Biochemist: What surface of the target, ribosomal protein S6 from Pteridaceae, does this nanobody cover?

Structural biologist: A largely hydrophobic patch of beta strands, an adjoining loop and part of the acidic C-terminal tail. Every structure and binding effect we discuss is computed, not measured.

Biochemist: The target sequence is: MPLYDCVLLLKPRVDRKVAVNVMIKLGRLIYAHKGVVTDVKSFGHIHLAYTIKKLSERFNEGHMMQMTFMAPPNLHKDLQYLNTENTLLRWILVKNKGDNWLYEQDMGDESVNSDA

The starting nanobody, numbered sequentially rather than by an antibody scheme, is: DVQLQESGGGLVQAGGSLRLSCAASGSLPGMDILGWWRQAPGKEREFVARIILGALIKLADSVKGRFTISIDSAENTLALQMNRLKPEDTAVYYCFAYNGNEYWGQGTQVTVSS

Predicted structure:
Amino acid sequence: MPLYDCVLLLKPRVDRKVAVNVMIKLGRLIYAHKGVVTDVKSFGHIHLAYTIKKLSERFNEGHMMQMTFMAPPNLHKDLQYLNTENTLLRWILVKNKGDNWLYEQDMGDESVNSDA
Amino acid sequence: DVQLQESGGGLVQAGGSLRLSCAASGSLPGMDILGWWRQAPGKEREFVARIILGALIKLADSVKGRFTISIDSAENTLALQMNRLKPEDTAVYYCFAYNGNEYWGQGTQVTVSS
Repeated sequence: MPLYDCVLLLKPRVDRKVAVNVMIKLGRLIYAHKGVVTDVKSFGHIHLAYTIKKLSERFNEGHMMQMTFMAPPNLHKDLQYLNTENTLLRWILVKNKGDNWLYEQDMGDESVNSDA
Repeated sequence: DVQLQESGGGLVQAGGSLRLSCAASGSLPGMDILGWWRQAPGKEREFVARIILGALIKLADSVKGRFTISIDSAENTLALQMNRLKPEDTAVYYCFAYNGNEYWGQGTQVTVSS
């Protein structure tokens, strides 16, 4: 069962309770796929190297979080609901191979991202 | 289609510094992943540094504290500052970008002599 990092960038002024609920919903989805969450990190408030436009709003900062988990590869199909989360600016799913992330052949089609 | 071109490689004595630059034909700051990988002769290509979602920086343990990755949005370049270079850092360094498609540069040689 592959190990993944899901990196989430939330709007800068979301309430802590809302941010926690985003992570809980993701954790419940992973559990429903017989996965296991191994780590959750908050990187706090961060500035972006660029501006994100979402629904006529502009963002150059956000709150960044990461969930690390093991799950079957078909989980990515159910992650598309993240594109409907109003508080979420961007997200990406990356296959975690430790610090030795080598080749796309080893990755396969394992990276999934937000709509642009 | 994004084209990546590395520059700044060369020969340097151990303890020295080099700054690698990667220019792109498309916008770099908006890429999902930007980074540097390297490949020494007879070895597999290995991770050096990356920026995820334009903000989250990760460095390989072997270069932590010595290398710095950054984006210059005005120049549309990705940089790798390499300090306190060691002979073990000798490799071809590749620029990498990802936006659903993977893009690799041609590589630039870095040689660190003792």

Each step modifies the baseline, the best design so far. What comes of I33V in CDR1, L56F in CDR2 and F96L in CDR3?

Structural biologist: Predicted binding is weaker, and no reliable pose emerges. The binder's I33 rests on the target's I92 and W101, and its L56 on V7 and F43, while F96 has no consistent partner. Valine may fall short or phenylalanine crowd the strands, but the swaps cannot be separated.

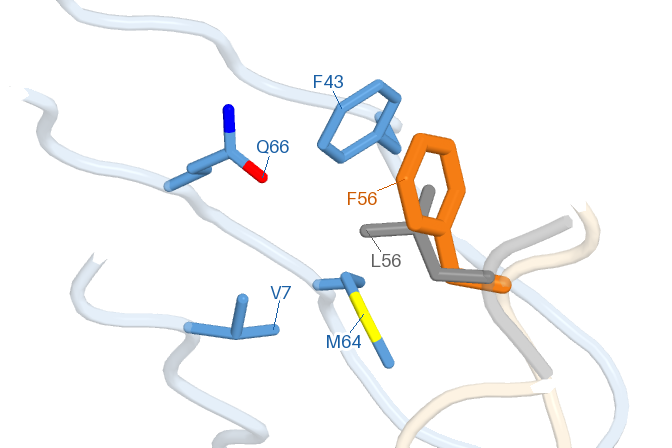
L56F near the target's V7, F43 and M64, with the old side chain gray, the new one orange and target residues blue. Only one of the repeated predictions is pictured each time, with dashes for its possible hydrogen bonds; the discussion ignores those that don't recur across predictions.

Biochemist: What about L53E in CDR2?

Structural biologist: It is predicted to be deleterious, leaving the placement uncertain. Leucine nestles among the target's V7, R90, W91 and I92. Burying a carboxylate there is probably costly, even with an arginine nearby.

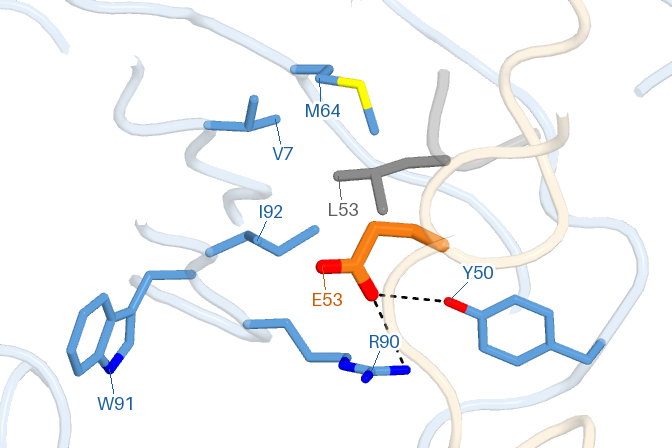
L53E among the target's V7, R90, W91 and I92.

Biochemist: And P29L in CDR1 with I52K in CDR2?

Structural biologist: The predicted effect is negative, with no dependable pose. The binder's P29 lies against the target's Y50, and its I52 grazes V7 and I92. Lysine may be unwelcome beside those hydrophobic residues, or losing proline may loosen the loop.

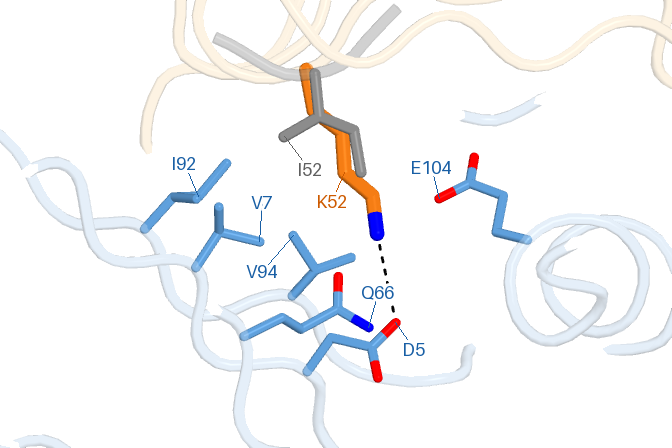
I52K near the target's V7 and I92.

Biochemist: Suppose CDR1 takes P29I and I33W.

Structural biologist: The modelled interaction gets weaker, and the binder finds no convincing position. Proline's contact with the target's Y50 and isoleucine's with I92 and W101 are both at stake. Tryptophan may be too bulky, though neither swap is isolated.

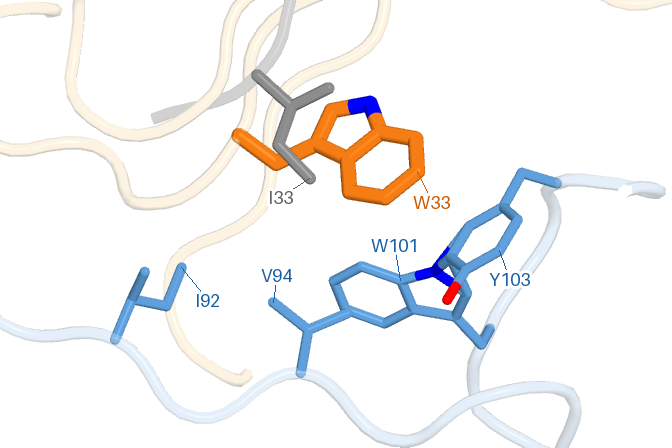
I33W beside the target's I92 and W101.

Biochemist: How does E102Q in CDR3 fare?

Structural biologist: Predicted binding is much stronger, and this becomes the baseline. Glutamate has no stable partner, whereas glutamine settles against the target's M107, although the binder's G54 loses its backbone hydrogen bond to the target's A49. Removing a negative charge plausibly eases repulsion from the tail's E104 and D106.

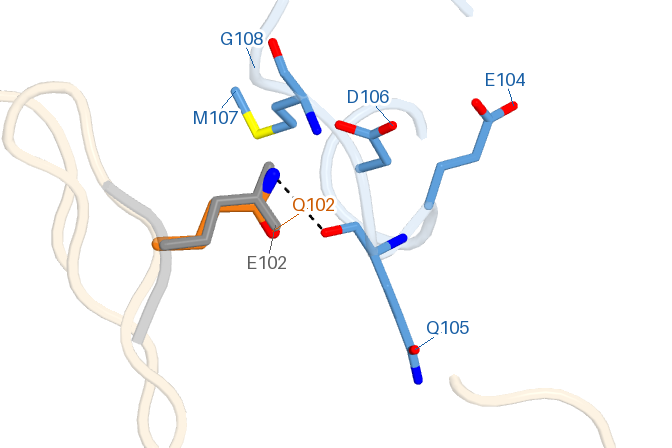
E102Q with the target's E104, D106 and M107.

Biochemist: What do P29T, D32I and I52L do together?

Structural biologist: They are predicted to be neutral, so the baseline stands. Threonine keeps the contact with the target's Y50 and adds a backbone hydrogen bond to R90. Isoleucine at CDR1 position 32 still meets the target's I92 and N113, but gives up aspartate's salt bridge to R90 and hydrogen bond to N113. Leucine leaves the target's V7, and the pose shifts. Gains and losses seem to cancel.

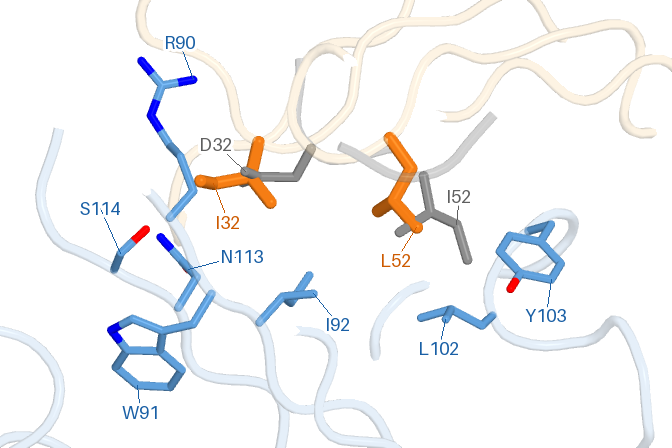
D32I and I52L near the target's R90, I92 and N113.

Biochemist: And R50P, I52T and A55P, all in CDR2?

Structural biologist: The predicted effect is strongly negative, and no trustworthy pose remains. The original residues touch the target's W101, V7 and I46, respectively. Two prolines could distort the loop's backbone, while threonine offers less hydrophobic surface.

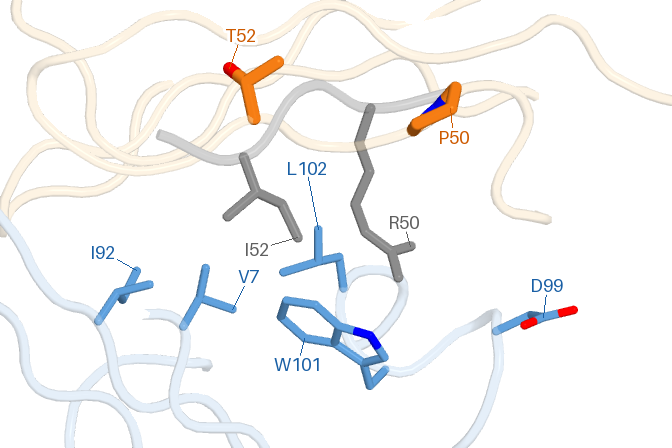
R50P and I52T, overlaid on the baseline pose, near the target's V7 and W101.

Biochemist: What happens with G30R in CDR1 and Y98H in CDR3?

Structural biologist: The pair is predicted to be harmful, and the binder shifts. Glycine's backbone hydrogen bond to the target's R90 goes, and arginine only brushes R90 and D115. Tyrosine leans on the target's I92 and S111, whereas histidine just skims I92. Like charges near R90 or the smaller ring could be responsible.

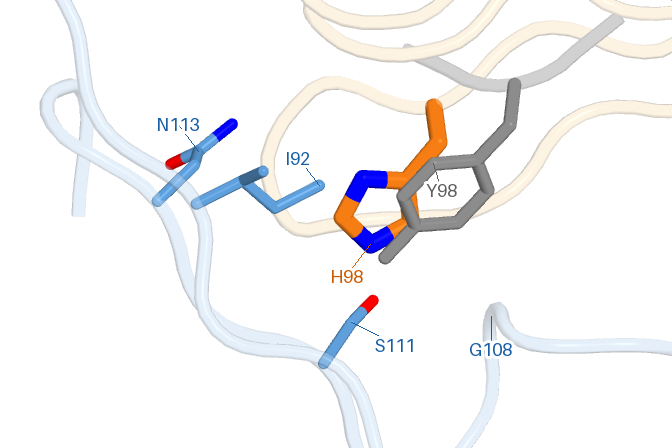
Y98H near the target's I92 and S111.

Biochemist: How about L53A with G54V?

Structural biologist: The modelled interaction gets far weaker, with no credible pose. The baseline's L53 fits among the target's V7, M64, R90, W91 and I92, a space alanine would leave partly empty. Its G54 lies lightly against the target's A49 and Y50, where valine might strain the turn.

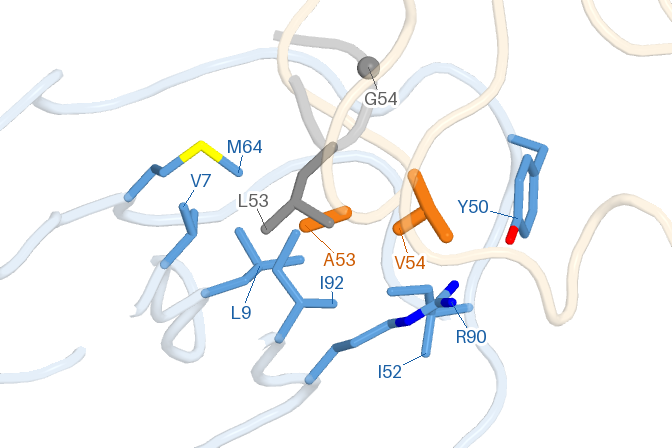
L53A and G54V near the target's V7, Y50, M64 and I92.

Biochemist: What if CDR3 takes Y98F, N99L and G100D?

Structural biologist: Predicted binding is weaker. Phenylalanine loses the target's I92 and scarcely reaches S111. Leucine sits closer against the target's N113 than asparagine does, while aspartate, like glycine, only grazes it. The looser ring or added negative charge near the acidic tail may outweigh that gain.

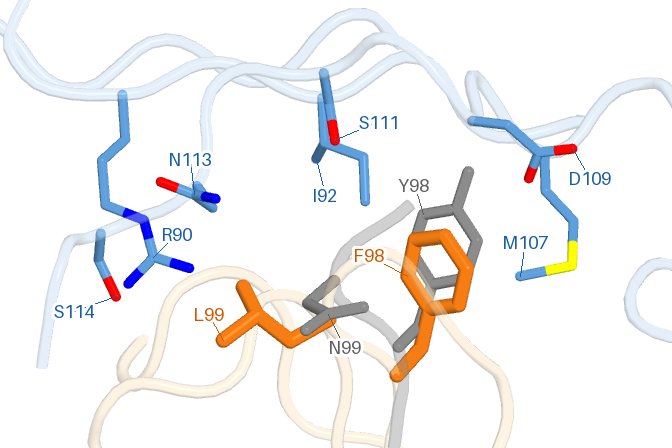
Y98F and N99L near the target's I92, S111 and N113.

Biochemist: And L56M on its own?

Structural biologist: It is predicted to be deleterious. Methionine keeps leucine's contacts with the target's F43 and M64 and adds V7, but the binder's I52 loses V7, and backbone hydrogen bonds rearrange. These trades don't clearly explain the result.

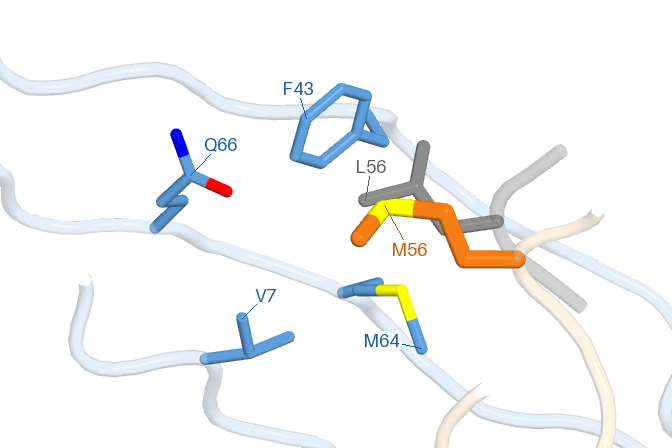
L56M with the target's V7, F43 and M64.

Biochemist: What does Y98F do alone?

Structural biologist: The predicted effect is negative. The ring keeps the target's S111 but loses I92, and backbone hydrogen bonds from the binder's G30 and L53 to the target's R90 and Y50 disappear. Tyrosine's hydroxyl apparently matters, perhaps by helping position the ring beside the polar tail.

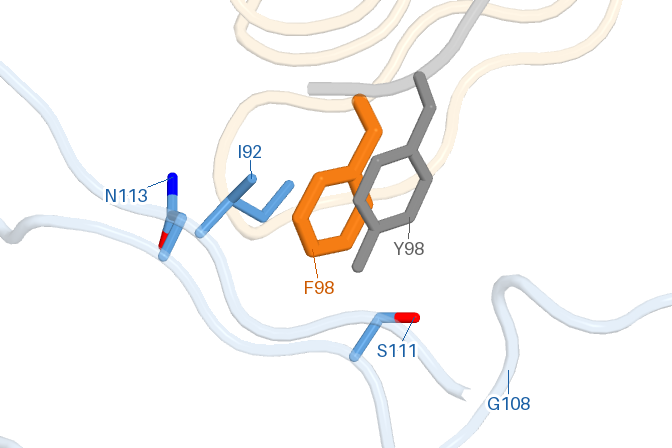
Y98F near the target's I92 and S111.

Biochemist: And Y98F combined with P29T and I33Y?

Structural biologist: The modelled interaction gets weaker. Threonine stays on the target's Y50, and phenylalanine now covers I92, S111, V112 and N113. However, tyrosine at 33 only brushes the target's I92 and Y103, where isoleucine sits firmly on I92 and M107. The binder's R50 and A55 also lose the target's W101 and I46, so a wider footprint for one residue seems not to be enough.

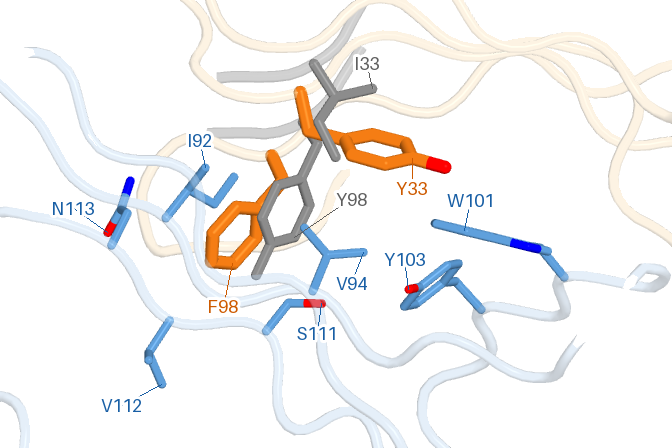
Y98F and I33Y near the target's I92, Y103, S111 and N113.

Biochemist: What about P29T and D32I with N101T in CDR3?

Structural biologist: This set is predicted to be beneficial, and all three swaps join the baseline. Threonine 29 keeps the target's Y50 and adds a backbone hydrogen bond to R90. Isoleucine trades aspartate's polar bonds for packing on the target's R90, I92 and N113. Backbone bonds to the target's Y50 and R90 form at the binder's M31 and vanish at its L53 and G30. Position 101 has no steady partner either way. The same CDR1 swaps are neutral alongside I52L, so no single swap earns the credit.

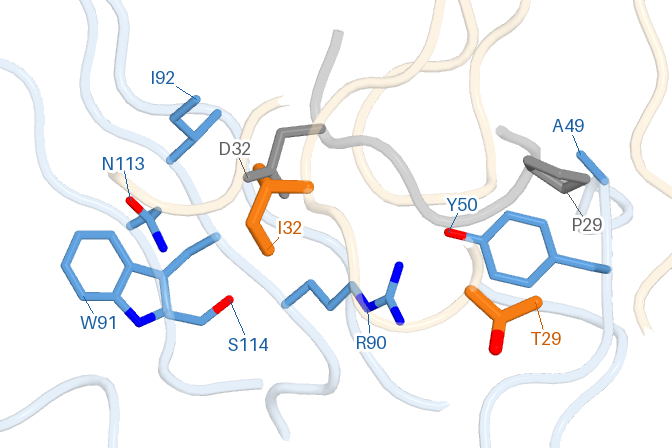
D32I and P29T with the target's Y50, R90, I92 and N113.

Biochemist: How does L56M do alongside N99R?

Structural biologist: Predicted binding is stronger, and both are carried forward. Methionine touches the target's F43, I46 and M64, just as leucine does. Asparagine hardly reaches the target's N113, but arginine hydrogen-bonds to the backbone of S114 and D115 and lies along D115 and A116. A long cationic side chain should suit this acidic tail. Since L56M alone is predicted to hurt an earlier baseline, arginine is the likelier contributor, though it is never isolated.

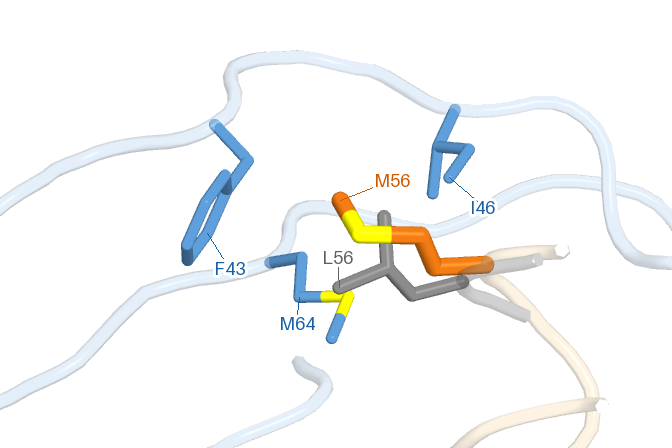
L56M beside the target's F43, I46 and M64.

Biochemist: What comes of T29E with G30Y?

Structural biologist: They are predicted to be very harmful. Yet glutamate preserves threonine's packing on the target's Y50 and backbone bonds to Y50 and R90, and tyrosine, like glycine, only grazes R90. The binder's A55 loses the target's L9, while other packing appears. The contacts don't account for so large a drop.

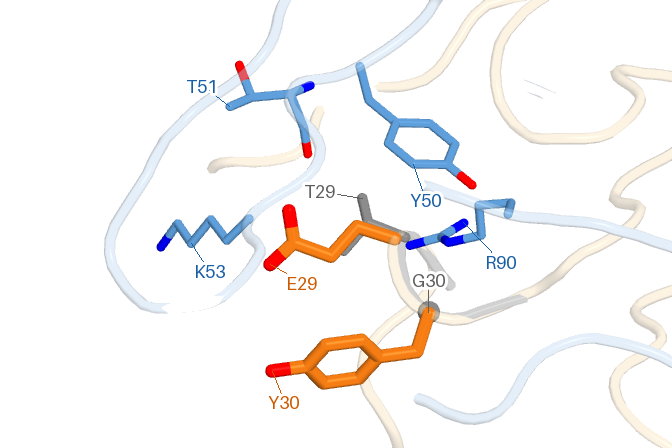
T29E and G30Y near the target's Y50 and R90.

Biochemist: And G54R with Y98R?

Structural biologist: Predicted binding is far weaker, and the pose becomes unreliable. In the baseline, G54 makes a backbone hydrogen bond with the target's A49, and Y98 rests on the target's I92, M107 and N113. Arginine may fit poorly in the turn, replace the aromatic ring badly, or both.

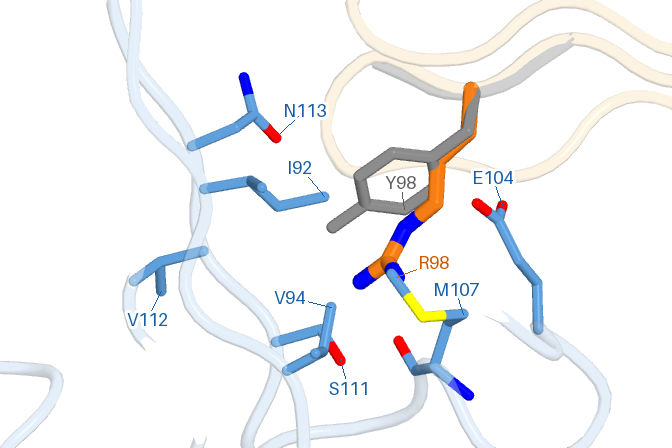
Y98R, overlaid on the baseline pose, near the target's I92, M107 and N113.

Biochemist: Which design comes out best overall?

Structural biologist: The one carrying P29T, D32I, L56M, N99R, N101T and E102Q, with a confidently modelled interface and predicted binding far stronger than at the start: DVQLQESGGGLVQAGGSLRLSCAASGSLTGMIILGWWRQAPGKEREFVARIILGAMIKLADSVKGRFTISIDSAENTLALQMNRLKPEDTAVYYCFAYRGTQYWGQGTQVTVSS

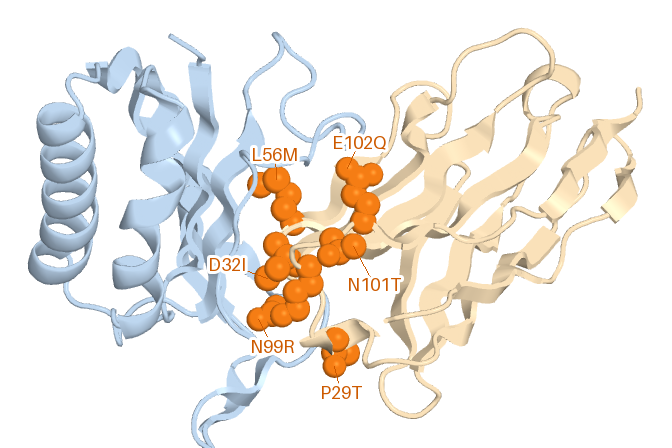
The final complex, with the target pale blue, the binder pale orange and side chains that differ from the start as orange spheres.

Biochemist: So what does this target want from a binder?

Structural biologist: The predictions favor hydrophobic packing on the strands. The binder's L53 sits among the target's V7, R90, W91 and I92, with binder isoleucines 32 and 33 also on I92, and A55 and M56 covering the target's L9, F43, I46 and M64. Backbone hydrogen bonds from the binder's T29, M31 and G54 hold the target's Y50, R90 and A49. Toward the tail, they favor tyrosine at binder position 98, neutral glutamine at 102 and probably arginine at 99.

They argue against negative charge at binder positions 53 and 102, and against removing the hydroxyl at 98. On evidence from combined swaps only, they also discourage shrinking 53, replacing glycines 30 and 54, putting aromatics at 33 and adding prolines to CDR2.